# Reading a nanobody interface on a DUF2935 protein

The starting design is a nanobody that sits across the helices of its target, a DUF2935 domain-containing protein from Eubacteriales.

Target: MYCYTYLPSLECGLRELILWSEISSQHPVFFINVAQCLNLNLTPQIVADLNRMKNCFNSINNEARPLLSLLTYQNHIDYSLAHSTSQLMQQFLHYDQELLAFIQHLKAYGQNQPVWQTLVSHIENEQIYMYRLISTLREQIFQSQQPPNMMPPKPP

Starting nanobody: QVQLVESGGGLVQAGGSLRLSCAASGFNASRHSPHWYRQAPGKEREWVAAIYTFFGREHYADSVKGRFTISRDNAKNTVYLQMNSLKPEDTAVYYCNVIATDTSNDIEHYWGQGTQVTVSA

A model of the two together, with the target as the first chain:
Amino acid sequence: MYCYTYLPSLECGLRELILWSEISSQHPVFFINVAQCLNLNLTPQIVADLNRMKNCFNSINNEARPLLSLLTYQNHIDYSLAHSTSQLMQQFLHYDQELLAFIQHLKAYGQNQPVWQTLVSHIENEQIYMYRLISTLREQIFQSQQPPNMMPPKPP
Amino acid sequence: QVQLVESGGGLVQAGGSLRLSCAASGFNASRHSPHWYRQAPGKEREWVAAIYTFFGREHYADSVKGRFTISRDNAKNTVYLQMNSLKPEDTAVYYCNVIATDTSNDIEHYWGQGTQVTVSA
Repeated sequence: MYCYTYLPSLECGLRELILWSEISSQHPVFFINVAQCLNLNLTPQIVADLNRMKNCFNSINNEARPLLSLLTYQNHIDYSLAHSTSQLMQQFLHYDQELLAFIQHLKAYGQNQPVWQTLVSHIENEQIYMYRLISTLREQIFQSQQPPNMMPPKPP
Repeated sequence: QVQLVESGGGLVQAGGSLRLSCAASGFNASRHSPHWYRQAPGKEREWVAAIYTFFGREHYADSVKGRFTISRDNAKNTVYLQMNSLKPEDTAVYYCNVIATDTSNDIEHYWGQGTQVTVSA
């Protein structure tokens, strides 16, 4: 698998981050639209938070795309490119974890709606998969390439 | 290892107040989204309140909105639930919960043992 050599591994990691941040930005939209079609009464605050989550994942996607373009153009890795990529991956993991926590509340809204329960469970499983994938890729790519304690994870 | 310990429960008259605490160890609670749940006898566990740290929102169940406030003290690694204007229907065991990563990069739910709140008429 070409993701295990340094430059191809960083490119592979950025391509995965772009893909899964796009998918993760769509999941809040699916919740809103399907709830509306099923006449489930999501509160205005829940809808606002789902739209915020969409925008958070879109922001990661929008920041990752230029990094991939720069990496492929210059065909080498400098510290700034590696650091920015690692920070975006950590930010994704924080948002993913928080979306998974939020999903527990969404399960209560359609207890007798099998379409809703199937959707929520499917999206939960995909977010669990992405978490393990992005976490593992970040460890594999950056174990030997960044000094310890150079990647603070917390966005404000 | 992740541990959550609730305290501060007790017996209180209707209209009174209590503050519950959830002491966290084995992880940094300021980087997680803590939740409070409650379970009355013979009923299913119900969600009460949450802090969504990275999305920047607190959420409350409709039944407690305006009466309960979730907060945290990062220096003490502790989450609080301030409960005001208590009603007999608030009688339950209160649990705190967090989703955290174990050592294998898997996401797990962690629960405390709970603390009893009893509201008398």

Numbering is sequential along each chain and follows no antibody scheme. All structures and outcomes here come from computation, with no assay behind them.

The binder's CDR2 loop gathers Tyr52, Phe54 and Phe55 around target Glu98, which also hydrogen-bonds to Ser33 of CDR1. Binder Arg57 and His59 meet target Asp49, while CDR3 stretches from target Gln97 to the helix bearing Tyr131 and Ser135. Each variant is built on the best design so far, called the template.

## CDR2 and the surface around target Glu98

Variant 1 combines F54K and T101L. Binder Phe54 rests against target His94, Tyr95 and Glu98, and binder Thr101 hydrogen-bonds to target Tyr131. The pair is expected to weaken binding greatly, and the template stays. No reliable pose emerges, though burying a lysine charge and losing the threonine hydroxyl are both plausible costs.

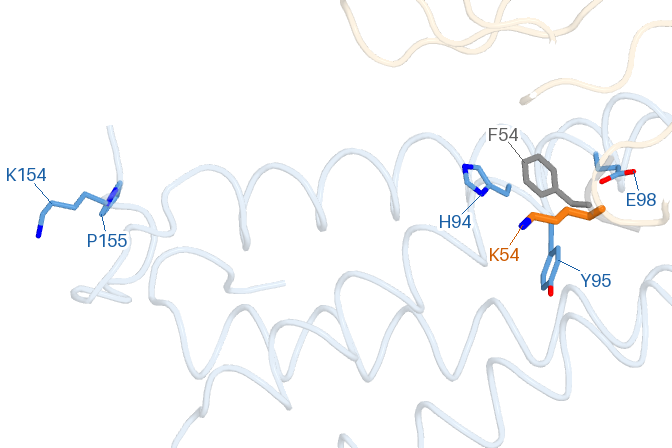
F54K beside target His94, Tyr95 and Glu98, with the old side chain gray, the new one orange and target residues blue. These views use one predicted model apiece and draw its polar contacts as dashes; the discussion ignores those that don't recur across predictions.

Variant 2 makes F55Y and N105Q. Binder Phe55 nestles among target Met53, Cys56, Tyr95 and Glu98, while binder Asn105 hydrogen-bonds to target Ser135 and Glu139. Per the model, binding moves sharply downward, so neither is kept. The complex is too uncertain to read, but a hydroxyl may fit poorly in Phe55's largely nonpolar niche.

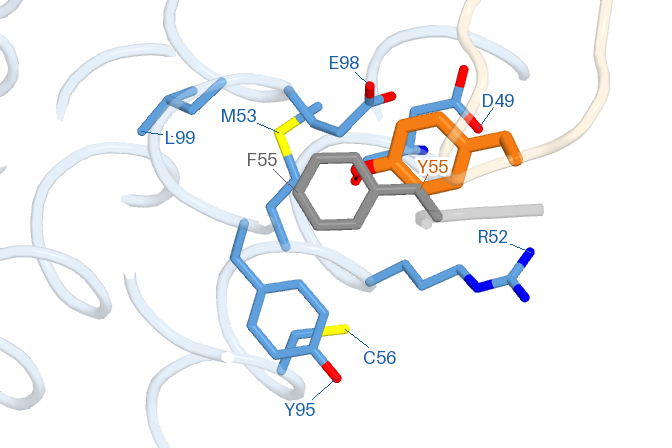
F55Y among target Met53, Cys56, Tyr95 and Glu98.

Variant 3 carries S33N and I107D. Binder Ser33 hydrogen-bonds to target Glu98, and binder Ile107 leans on target Tyr131. Together the substitutions yield a much looser predicted binder and are dropped. There is no dependable pose; asparagine may crowd the serine's site, or aspartate may be costly to desolvate against an aromatic ring.

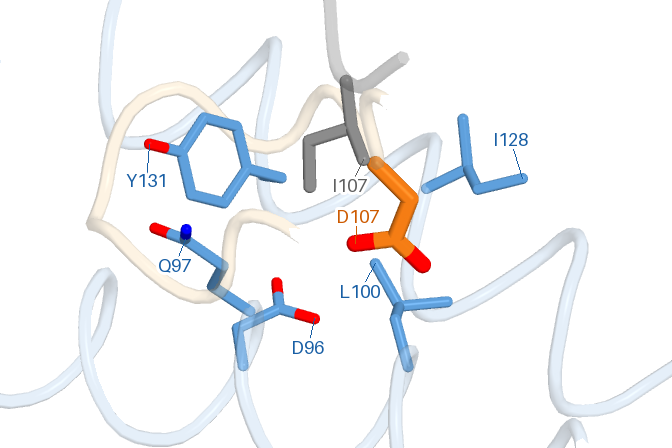
I107D, overlaid on the template's pose, near target Leu100, Ile128 and Tyr131.

Variant 4 pairs S33G with F54R, replacing the serine bonded to target Glu98 and the ring lying on target His94 and Tyr95. This is expected to weaken binding, and the template holds. Glycine makes no lasting contact, while arginine hydrogen-bonds to target Tyr95 but leaves His94. The missing serine bond or the added charge could be responsible.

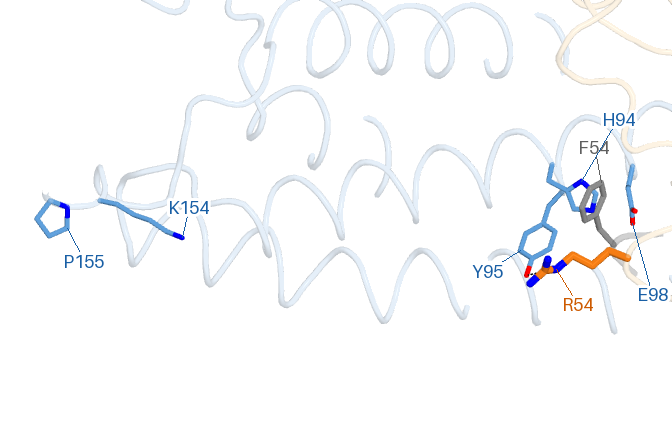
F54R beside target His94, Tyr95 and Glu98.

Variant 5 introduces Y52F and I99V. Binder Tyr52 touches target Glu98, Ala101 and Phe102 and hydrogen-bonds to His105; binder Ile99 covers target Gln97, Leu100 and Ala101. Modelled binding moves upward, and this becomes the template. Binder Phe52 retains target Phe102 and His105, and binder Val99 retains target Leu100 and Ala101. Trimming may let neighbors settle, since binder His35 now hydrogen-bonds to the backbone of target Ala101, and binder Tyr37 to target Gln104.

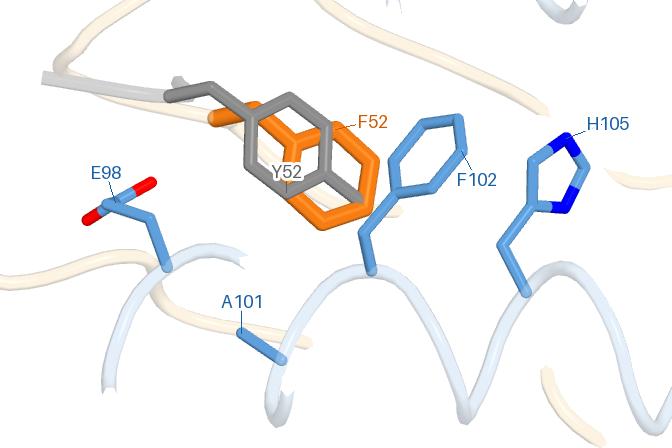
Y52F near target Glu98, Ala101, Phe102 and His105.

Variant 6 makes F52R and F54Y. Binder Phe52 lies against target Phe102 and His105, and binder Phe54 against target Cys56, Tyr95 and Glu98. The pair yields a far looser computed binder and is discarded. No trustworthy pose is available, but both substitutions add polarity where nonpolar packing may matter.

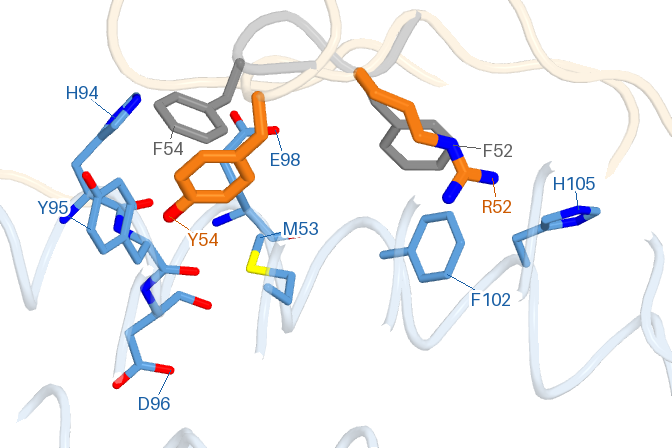
F52R and F54Y, overlaid on the template's pose, near target Tyr95, Glu98, Phe102 and His105.

## CDR3 and the helix bearing target Tyr131

Variant 7 combines T101E and I107V. Binder Thr101 hydrogen-bonds to target Tyr131, and binder Ile107 touches target Gln97, Leu100, Ile128 and Tyr131. The pair is expected to weaken binding, so the template stays. Glutamate adds a bond to target Ser135, valine loses target Gln97, and the bonds from binder His35 and Tyr37 disappear. With CDR2 also regaining contacts, no clear cause stands out.

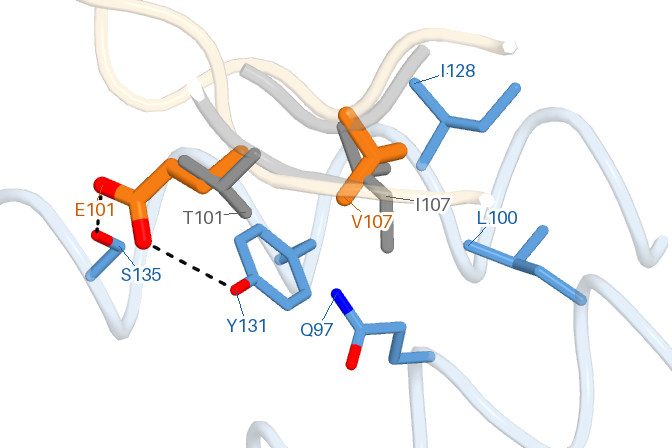
T101E and I107V beside target Leu100, Ile128, Tyr131 and Ser135.

Variant 8 carries T53V and H109Y. Binder Thr53 only grazes target Glu98, and binder His109 rests on target Gln104. Per the model, binding rises, and both substitutions carry forward. Valine remains peripheral, whereas tyrosine keeps target Gln104 and hydrogen-bonds to Glu124. Binder Asn97 also gains a bond to target Gln104. Tyrosine's longer reach is a plausible contributor, though it is not tested alone.

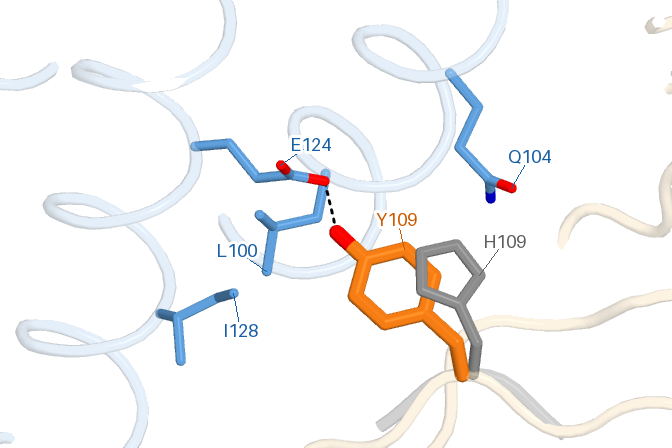
H109Y near target Leu100, Gln104, Glu124 and Ile128.

Variant 9 pairs F54T with T101E. In this template, binder Phe54 contacts target Arg52, Met53, Cys56, Tyr95 and Glu98, and binder Thr101 bonds to target Tyr131. The pair yields a tighter predicted binder, the new template. Threonine hydrogen-bonds to target His94, glutamate bonds to target Tyr131 and Ser135, and binder Arg31 and His32 reach target Gln97. A smaller residue 54 may give CDR1 room to approach. T101E has now accompanied both a loss and a gain, so its own effect is unresolved.

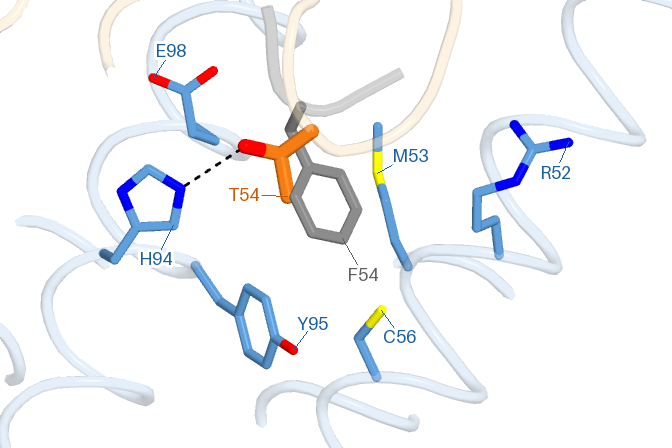
F54T near target Arg52, His94, Tyr95 and Glu98.

## Where CDR1 meets CDR2

Variant 10 makes H35S and F55Y. Binder His35 bonds to the backbone of target Ala101 and touches Gln104; binder Phe55 sits among target Met53, Cys56, Tyr95, Glu98 and Leu99. Binding is expected to weaken severely, and neither is kept. Serine finds no stable partner, and tyrosine packs only against target Arg52 and Met53. As in variant 2, the niche may reject a hydroxyl, although losing the histidine could also matter.

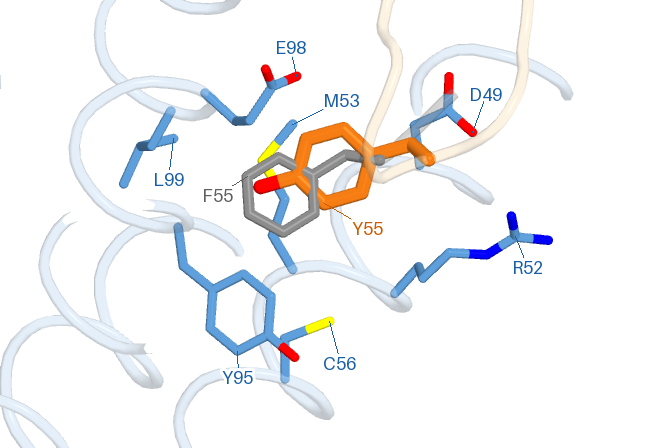
F55Y among target Arg52, Met53, Cys56, Tyr95 and Leu99.

Variant 11 introduces S33V and T54D. Binder Ser33 hydrogen-bonds to target Glu98, and binder Thr54 to target His94. Computed binding moves steeply downward, leaving the template in place. Valine makes no persistent contact. Aspartate keeps the bond to target His94 but brings its negative charge close to Glu98. That glutamate thus loses a donor and gains a repelling neighbor, which probably contributes to the drop.

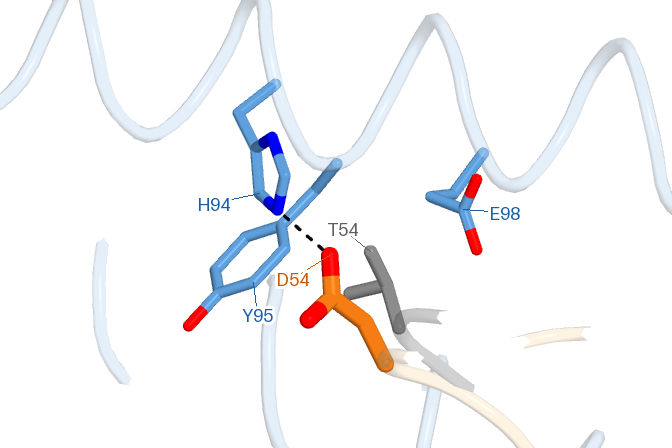
T54D beside target His94, Tyr95 and Glu98.

Variant 12 combines T54I and F55L, replacing the threonine bonded to target His94 and the ring lodged by target Met53, Cys56 and Tyr95. The pair yields a tighter modelled binder and becomes the template. Isoleucine covers target His94, Tyr95 and Glu98, and leucine meets target Asp49, Met53, Glu98 and Phe102. Both make backbone hydrogen bonds with target Arg52 and Glu98. Aliphatic side chains may preserve packing while seating the loop's backbone better.

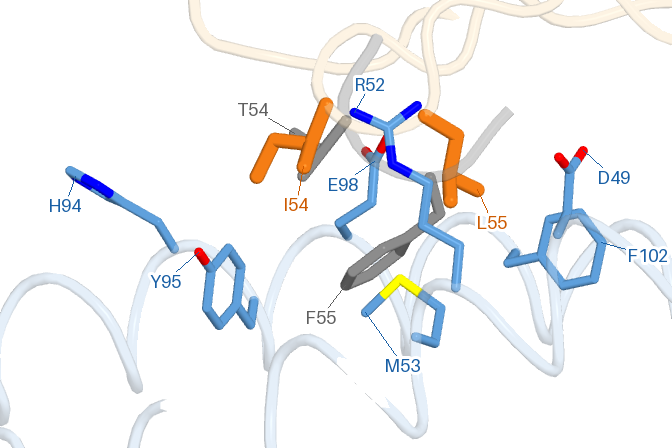
T54I and F55L among target Arg52, Met53, Tyr95, Glu98 and Phe102.

## The flanks, from target Asp49 to Glu139

Variant 13 carries R57S and I107V. Binder Arg57 forms a salt bridge with target Asp49, and binder Ile107 touches target Leu100 and Tyr131. The pair is expected to leave binding about as it is, so the template stays. Serine hydrogen-bonds to target Asp49, perhaps compensating for the bridge, while valine keeps isoleucine's partners and adds target Ile128.

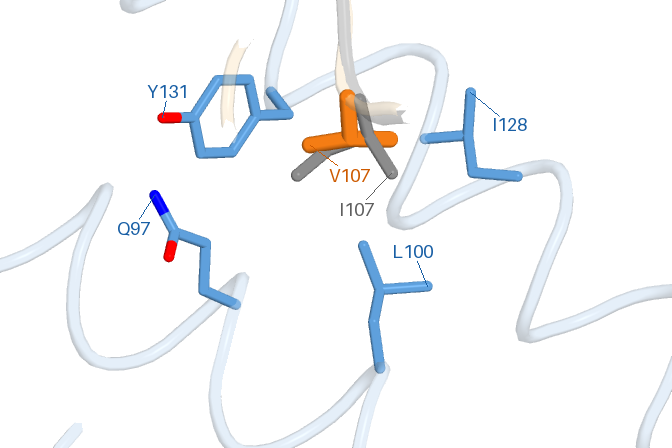
I107V near target Gln97, Leu100, Ile128 and Tyr131.

Variant 14 makes H32K and N105G. Binder His32 just brushes target Gln97, and binder Asn105 bonds to target Ser135 and Glu139. Per the model, binding moves neither clearly up nor down, and the template holds. Lysine hydrogen-bonds to target Gln97, while glycine nearly loses touch with the target. The changes may cancel, or these polar bonds may offer little over bonds to water.

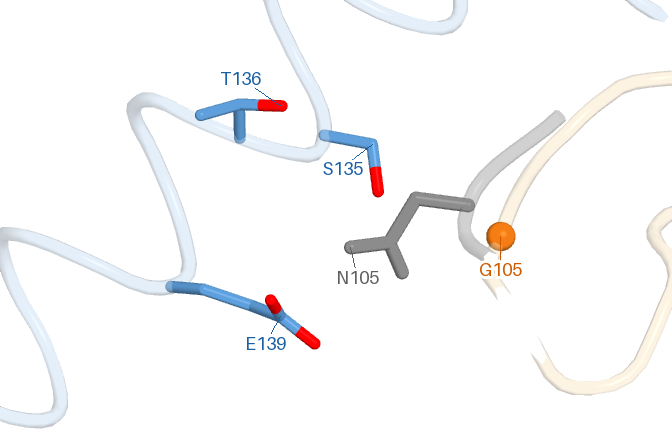
N105G beside target Ser135, Thr136 and Glu139.

Variant 15 joins R57S and N105G, replacing the arginine paired with target Asp49 and the asparagine bonded to target Ser135 and Glu139. This yields a binder predicted to be roughly equivalent to the template, which is retained. Serine again bonds to target Asp49, and glycine only skims the surface. The repeated tolerance suggests that neither original side chain is essential.

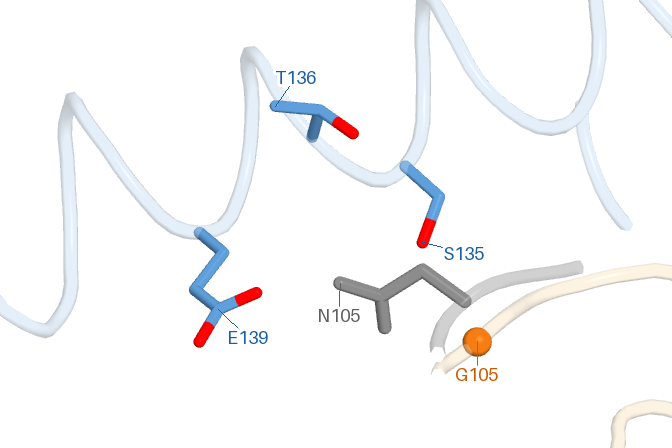
N105G near target Ser135, Thr136 and Glu139.

Variant 16 pairs H59F with Y109W. Binder His59 touches target Gln45, Ile46, Phe102 and His105 and bonds to Asp49; binder Tyr109 touches target Gln104 and bonds to Glu124. The pair is expected to weaken binding greatly and is dropped. Phenylalanine makes only glancing contact, tryptophan shifts to target Leu100 and Ile128, and binder His35 and Tyr37 lose their hydrogen bonds. One or both sites probably need a well-placed polar group on the ring.

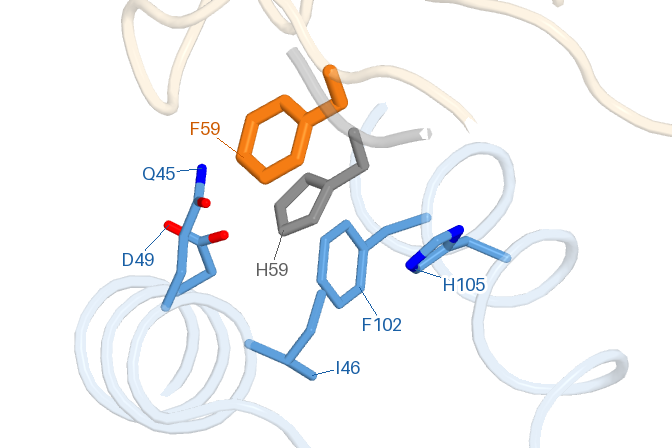
H59F near target Gln45, Ile46, Asp49, Phe102 and His105.

## The whole interface

The best design is variant 12, predicted to bind far better than the start, with a confidently modelled interface. It carries Y52F, T53V, F54I, F55L, I99V, T101E and H109Y.

Final nanobody: QVQLVESGGGLVQAGGSLRLSCAASGFNASRHSPHWYRQAPGKEREWVAAIFVILGREHYADSVKGRFTISRDNAKNTVYLQMNSLKPEDTAVYYCNVVAEDTSNDIEYYWGQGTQVTVSA

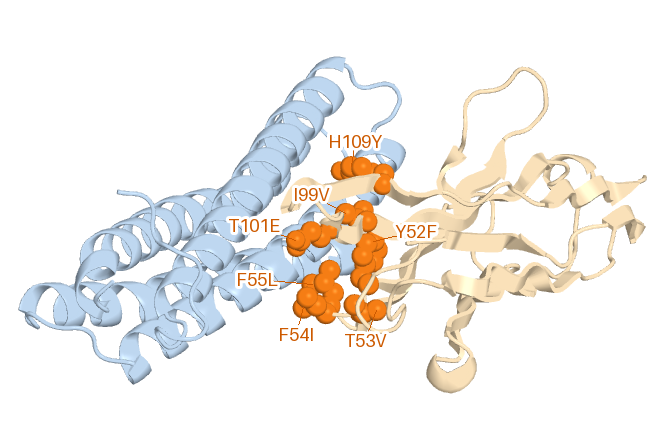
The final complex, with the target pale blue, the binder pale orange and side chains that differ from the start as orange spheres.

Because substitutions come in pairs, preferences at single positions are inferences. The predictions favor a nonpolar CDR2 core of Phe52, Ile54 and Leu55, with backbone hydrogen bonds linking the loop to target Arg52 and Glu98. Binder Val99 and Ile107 extend the packing over target Leu100, Ala101 and Tyr131.

Around this core, they favor specific polar partners: binder Ser33 for target Glu98, His35 for the target Ala101 backbone, His59 for target Asp49, and Tyr109 for target Glu124. Binder Glu101 is accommodated beside target Tyr131 and Ser135, and binder positions 32, 57 and 105 appear tolerant.

The predictions argue against charge at binder positions 52, 54 and 107, tyrosine at 54 or 55, and replacing the small hydroxyl side chain at 33.